A tryptophan lies along a helix of the target, an XRE-family transcriptional regulator from Verminephrobacter eiseniae, offering its broad ring to a binder. The starting design was a 64-residue minibinder with three helices. All structures and binding outcomes described here were computed, and none was measured.

Target sequence: MMKQRVMDGAGPREKSGQVVADPGLQGVDRFQIKSGLVQAIAWTMQHRSLTQQAMAEISGIARPRLSLALRGDFSQLSERKLMDALTRLGFDIEIKVKRTRKAQGVRQLVLS

Starting binder: SLEKKLSKLYAKNNFKLRKLVKEESGGKVKSFADQREAIKKVKEKNSDDKEFVAFTEFVLSHIQ

The two are predicted to dock like this:
């Protein structure tokens, strides 16, 4: 399914000696990040016993878009909107940039 | 499209995962670490469903 080893940081590459762009990698990165943010929202709904209506009111995500996201369709929500929703729910969002030991860096969401 | 394929796989496997995690934890997960441990147990108990196992590994990649 989603478990695939791809070359990290495989966005568009120049010709000379660099890794060729892997179009699937950009889509997988965006999906991974959105799915992680949505999983945090869904977990919060379950943990706090919130209805979709209550979550929509707290998070600022319109209920139809929330319903789609909970079913795996993130197409109508940006990462920014999802992160904003999580801050309204009482989460801190930290973006840490670290030097990589790989040929290319990765973008990944990690909940902690 | 790729996003639609990923969304369908997510919808199928995430429903199963959320159900089984709730059963595994009794709905009493209070931290992401607790959720990680519950997901690991669900993965171990469902090793026969390879697509589901791969999905659980994907979800585990979100959690420290």
């Amino acid at each position: 399914m989603m478990k695939q080893r791809v070359m990290d940081g495989a966005g568009p590459r120049e010709k000379s000696g660099q890794v060729v762009a892997d179009p699937g990698l950009q889509g997988v990165d965006r999906f991974q990040i959105k799915s992680g943010l949505v999983q945090a929202i869904a977990w919060t709904m379950q943990h706090r016993s919130l209805t979709q209506q209550a979550m929509a009111e707290i998070s600022g995500i319109a209920r139809p878009r929330l319903s789609l996201a909970l079913r795996g369709d993130f197409s109508q929500l940006s990462e920014r909107k999802l992160m904003d929703a999580l801050t309204r729910l009482g989460f801190d969002i930290e973006i840490k940039v670290k030097r990589t030991r790989k040929a290319q860096g990765v973008r990944q969401l990690v909940l902690s | 499209s790729l996003e639609k394929k990923l969304s369908k796989l997510y919808a199928k496997n995430n429903f199963k995962l959320r159900k089984l995690v709730k059963e595994e934890s009794g709905g009493k997960v209070k931290s992401f670490a607790d959720q990680r441990e519950a997901i690991k147990k669900v993965k171990e108990k469902n090793s026969d469903d390879k697509e589901f196992v791969a999905f659980t590994e994907f979800v585990l990649s979100h959690i420290q």

That tryptophan, the target's Trp43, met Val29, Phe32 and Gln35 of the binder. Further along the site, the binder's Leu6, Tyr10 and Phe58 gathered around target Phe31. Each variant was made from the best design so far, called the parent sequence, and compared with it.

It would seem that H62N left predicted affinity higher. In the binder's third helix, His62 had rested against target Gln32, Ser35 and Gly36. The smaller asparagine kept only Gln32 of these but added a hydrogen bond to it, while preserving the backbone pairing with target Leu111. A compact polar group probably suited this spot better than a ring. The replacement was carried forward.

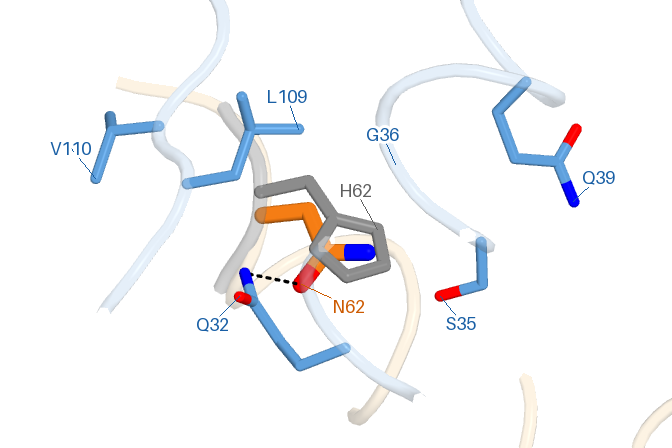
H62N near target Gln32, Ser35 and Gly36, with the old side chain gray, the new one orange and target residues blue. Dashes in these pictures mark polar contacts in a single prediction; the discussion ignores those that don't recur across predictions.

With the parent sequence as the baseline, R18M+F58L raised predicted affinity. In the first helix, Met18 kept arginine's contact with target Ala42 and exchanged a hydrogen bond to the target's Leu70 backbone for a backbone hydrogen bond with target Gln46. In the third helix, Leu58 retained target Gln32 but let go of Phe31 and Ser35. The binder's Phe15 and Ile39 also gained contacts, while its Val29 left target Trp43. Neither replacement could be credited alone, and both were kept.

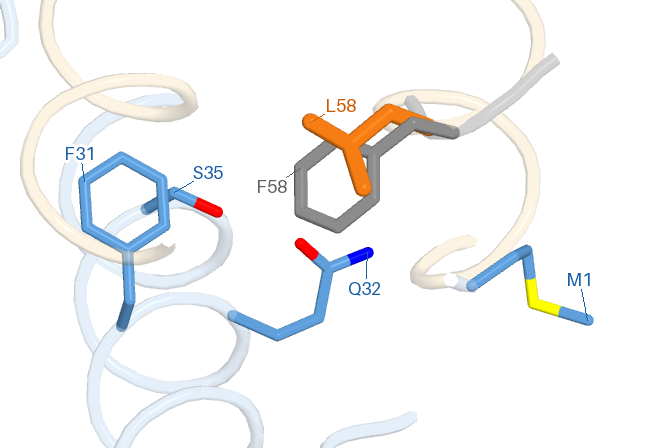
F58L beside target Phe31, Gln32 and Ser35.

The Y10N variant showed much poorer predicted binding. From the first helix, Tyr10 had reached target Phe31, Ser35, Gln39, Gly72 and Phe74, and hydrogen-bonded to Gln39. Asparagine touched only Phe31, and the binder shifted, presumably because so short a side chain could not span that surface.

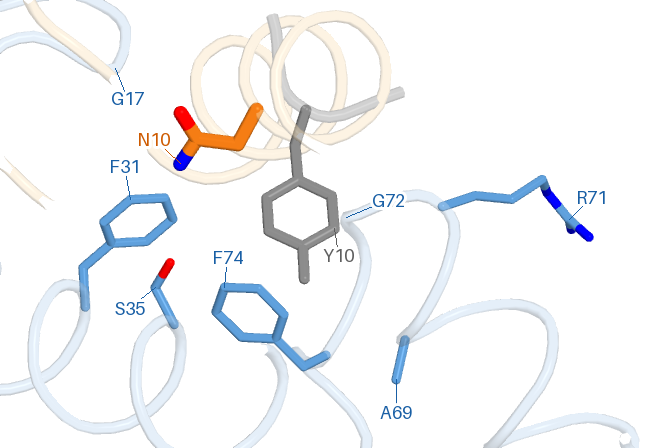
Y10N among target Phe31, Ser35, Gly72 and Phe74.

Y10S, it seemed, left predicted affinity far lower. The binder could not be placed reliably, so no new contacts could be read. Serine has a hydroxyl as tyrosine does, but lacks the ring that carries it outward and covers neighboring residues.

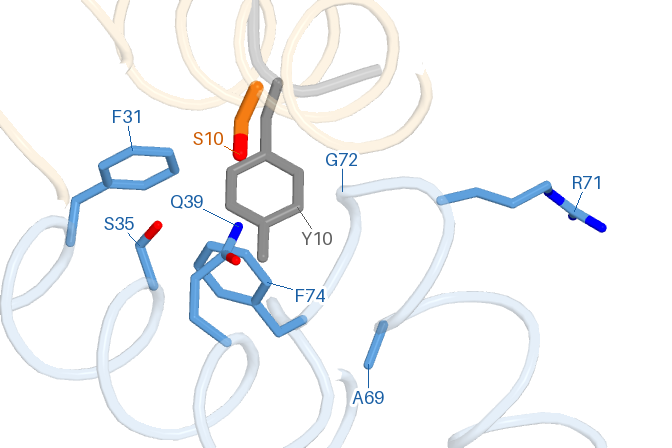
Y10S with target Phe31, Gln39 and Phe74.

Against the parent sequence, E3S+M18I sharply lowered predicted affinity. Both positions lay in the first helix, where Glu3 had touched target Phe31 and Met18 had met target Ala42 and Gln46. No dependable arrangement of the complex emerged, and the loss could not be assigned to either replacement.

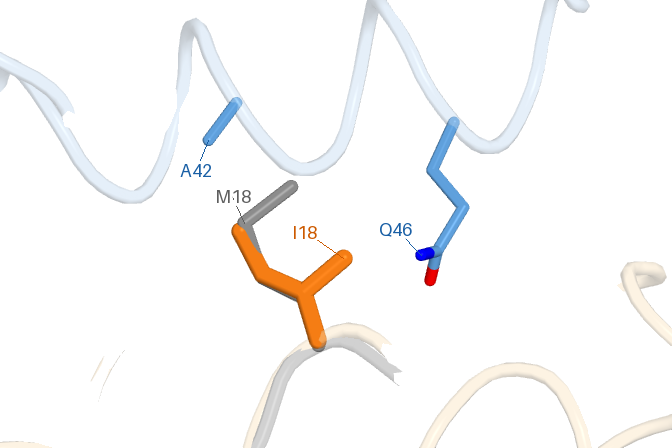
M18I near target Ala42 and Gln46, with the variant laid onto the earlier design's pose.

The V59I variant showed far weaker modelled binding. Isoleucine in the third helix touched target Gln39 and Trp43, just as valine had. Elsewhere, however, binder Tyr10 lost its packing against target Gln39, binder Ser61 its hydrogen bond to target Gln32, and binder Gln64 its contact with target Ser112. One extra carbon in a snug space may have displaced the surroundings.

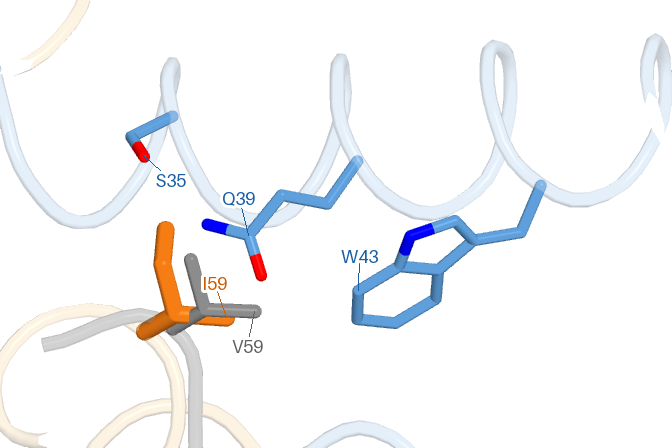
V59I against target Gln39 and Trp43.

It appeared that F55V left computed affinity much lower. Phe55, in the third helix, had only grazed target Gln39, and valine made no lasting contact. Although the binder's Met18 and Leu58 gained contacts, its Asn14 and Phe15 lost their hold on the target's Leu70–Arg71 stretch. The large ring may have braced the binder's own helices, a role that target contacts alone would not reveal.

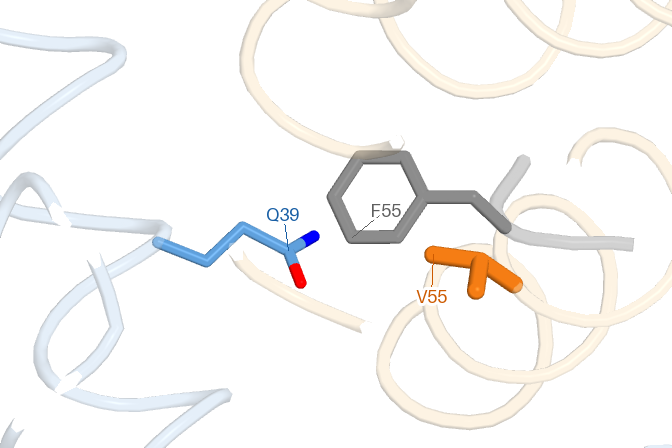
F55V near target Gln39.

Relative to the parent sequence, E3W+Q35N greatly reduced predicted affinity. The pair put a bulky ring where Glu3 had met target Phe31 and shortened the second helix's Gln35, which had leaned on target Trp43. The resulting placement was too uncertain to interpret, and either replacement could have been responsible.

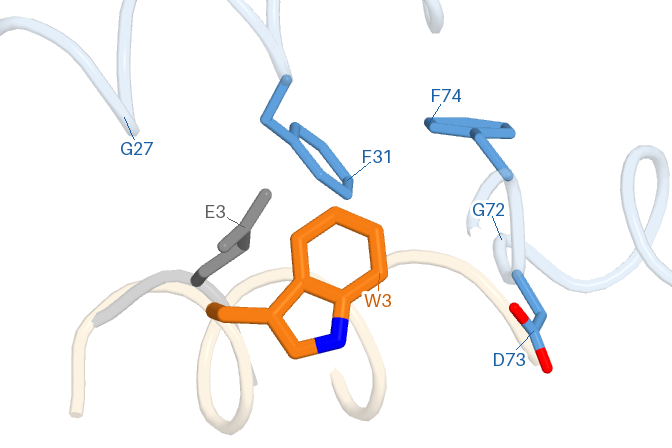
E3W near target Phe31 and Gly72, with the variant laid onto the earlier design's pose.

The Y10L variant showed much worse predicted binding. Like asparagine, leucine kept only target Phe31, and the binder moved, with its Phe15 leaving target Leu70 and Arg71. Since polar and hydrophobic substitutes had both failed, the position probably needed tyrosine's reach and flat ring, perhaps with its hydroxyl.

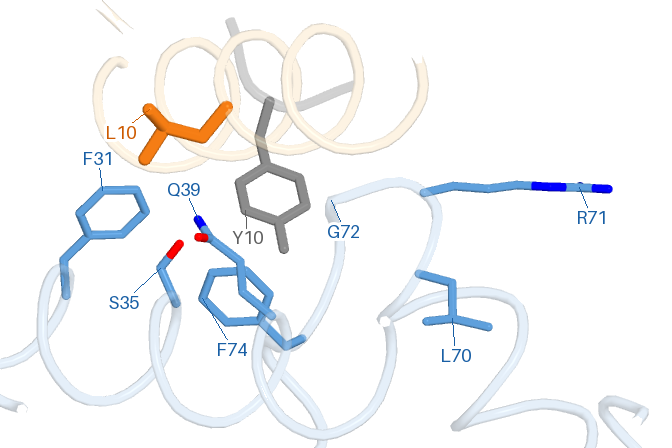
Y10L among target Phe31, Gln39 and Phe74.

It would seem that Q35F left modelled affinity far lower. Phenylalanine still met target Trp43, and new contacts appeared nearby, including one from binder Val29 to that tryptophan. Yet binder Ile39 lost Trp43, and binder Phe15 lost target Leu70 and Arg71. Pairing aromatic rings is often favorable, but here the added bulk may have disturbed the fit.

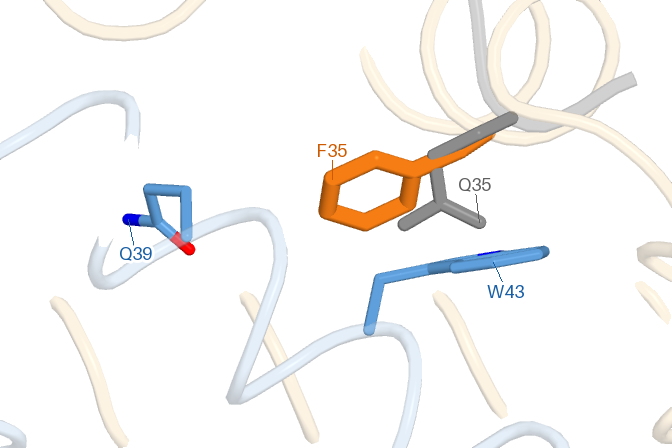
Q35F beside target Trp43 and Gln39.

Taking the parent sequence as the baseline, K30S raised predicted affinity. Lys30, in the loop before the second helix, had lain against target His47, whereas serine made no persistent contact. The binder also lost contacts from its Phe15 to target Leu70 and from its Leu58 to target Gln32. These losses did not explain the gain, though serine may simply have suited the loop. The replacement joined the parent sequence.

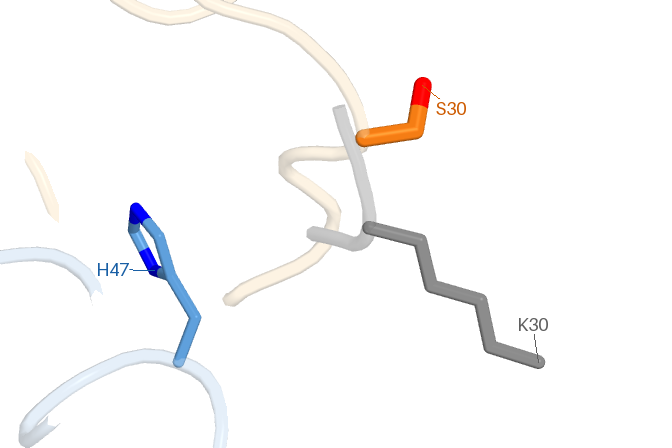
K30S near target His47.

The N14Q variant showed essentially unchanged predicted binding. In the first helix, Asn14 had only brushed target Gln39 and Leu70, and the longer glutamine formed a hydrogen bond to Gln39. Such a bond can do little more than replace one with water, which may be why it brought no clear benefit. Asn14 stayed.

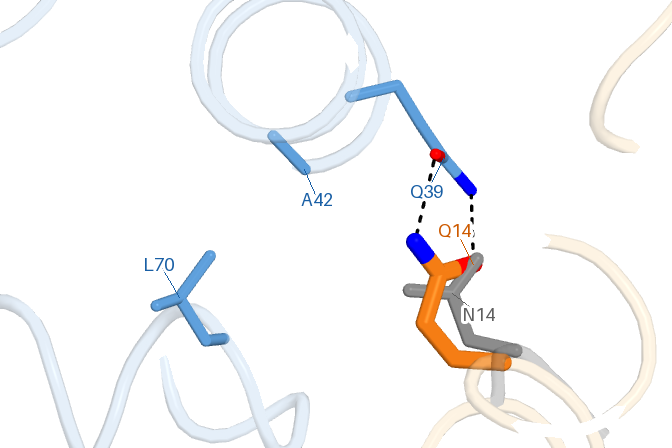
N14Q near target Gln39 and Leu70.

A54H appeared to leave predicted affinity about where it was. Neither side chain at this third-helix position engaged the target consistently, so there was apparently room for histidine but little for it to do. Alanine was retained.

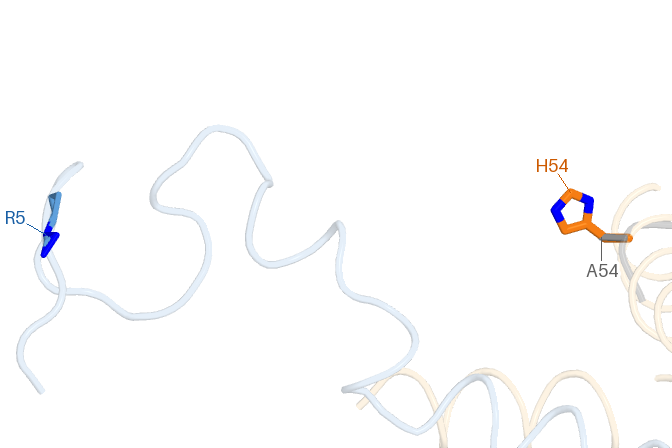
A54H with target Arg5.

Compared with the parent sequence, F32W lowered computed affinity. Phe32, in the second helix, had nestled among target Ala40, Trp43, Phe91, Leu111 and Ser112, and tryptophan touched the same residues. However, target Trp43 lost the binder's Ile39, Val59 and Ile63 and instead met its Leu17, Met18 and Val21. The larger ring seemed to force a less favorable arrangement around the pocket.

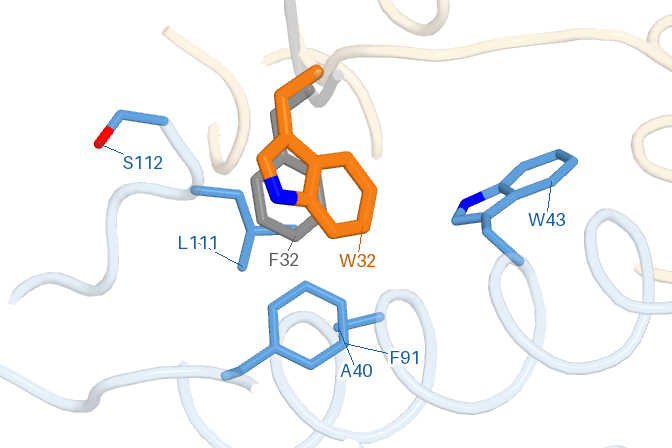
F32W among target Ala40, Trp43, Phe91 and Leu111.

The I63L variant showed about the same predicted binding. Near the binder's C-terminus, leucine kept isoleucine's contact with target Trp43 and added target Leu111. Either hydrophobic shape apparently served, and the replacement was not adopted.

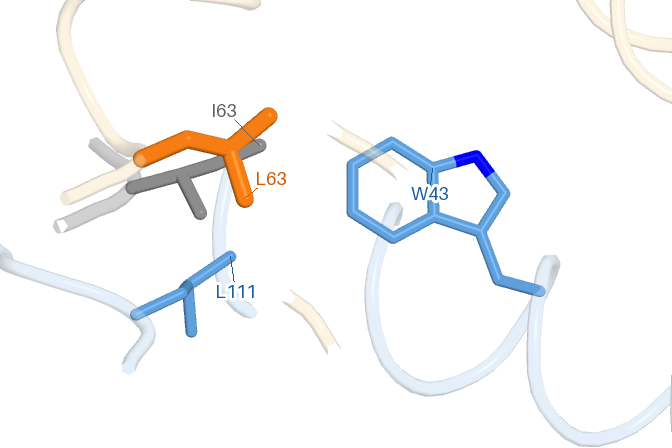
I63L beside target Trp43 and Leu111.

It seemed that L2I left modelled affinity roughly unchanged. At the start of the first helix, isoleucine preserved the contact with target Val28 and also reached target Gly24. This edge of the interface appeared to accept either isomer, and Leu2 remained.

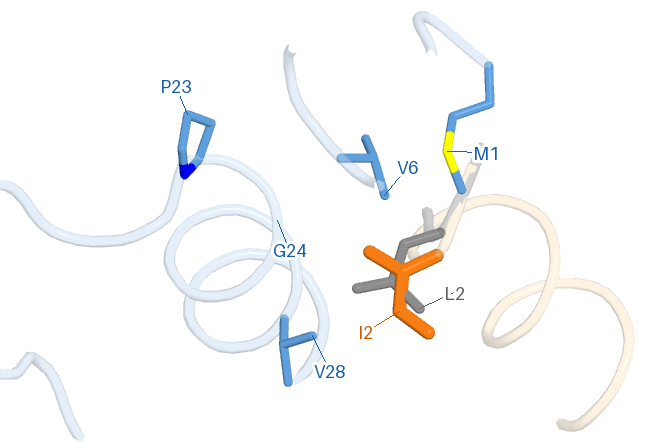
L2I near target Gly24 and Val28.

With the parent sequence as the reference, L6K lowered predicted affinity. Leu6, in the first helix, had covered target Val28 and Phe31. Lysine held neither, and binder Leu2 lost Val28 too. A charged side chain was probably a poor match for this hydrophobic patch, and contacts gained elsewhere did not compensate.

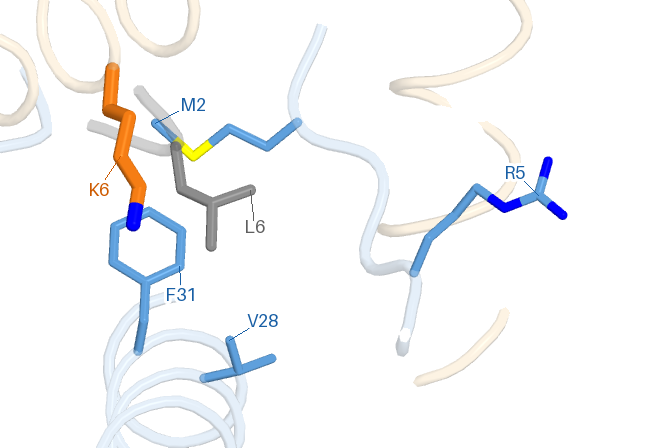
L6K near target Val28 and Phe31.

The best design overall carried R18M+K30S+F58L+H62N. Its predicted binding was far better than that of the starting design, and its interface was modelled with confidence.

Final binder: SLEKKLSKLYAKNNFKLMKLVKEESGGKVSSFADQREAIKKVKEKNSDDKEFVAFTELVLSNIQ

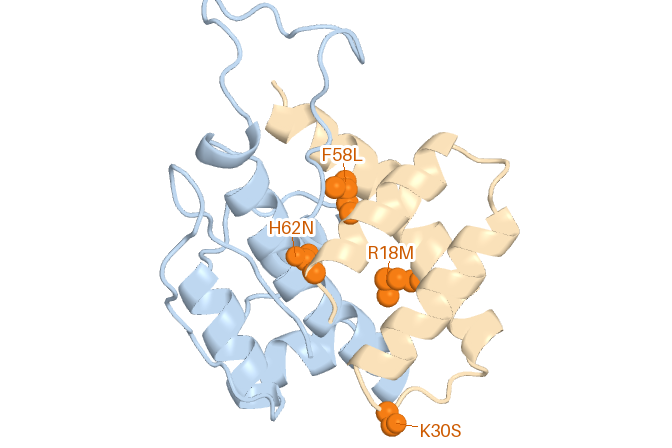
The final complex, with the target pale blue, the binder pale orange and side chains that differ from the start as orange spheres.

Taken together, the predictions favored a binder that covered two hydrophobic regions with closely fitted side chains. Around target Phe31, they called for tyrosine at binder position 10 and a nonpolar residue such as leucine at 6. Around target Trp43, they preferred phenylalanine at binder position 32, glutamine at 35 and valine at 59, with isoleucine or leucine at 63. The binder's Asn62 supplied a compact hydrogen-bonding partner for target Gln32 and, with the binder's Gln64, paired with the backbone of target Leu111. Serine was favored at binder position 30, while Met18 and Leu58 were supported only as a pair.

The predictions argued against shrinking the binder's Tyr10 or Phe55, putting lysine at its position 6, or adding bulk at its positions 32, 35 and 59. Extra contacts from binder positions 2, 14 and 63 brought no clear predicted gain, so preserving the fit around target Phe31 and Trp43 appeared to matter more than adding new contacts.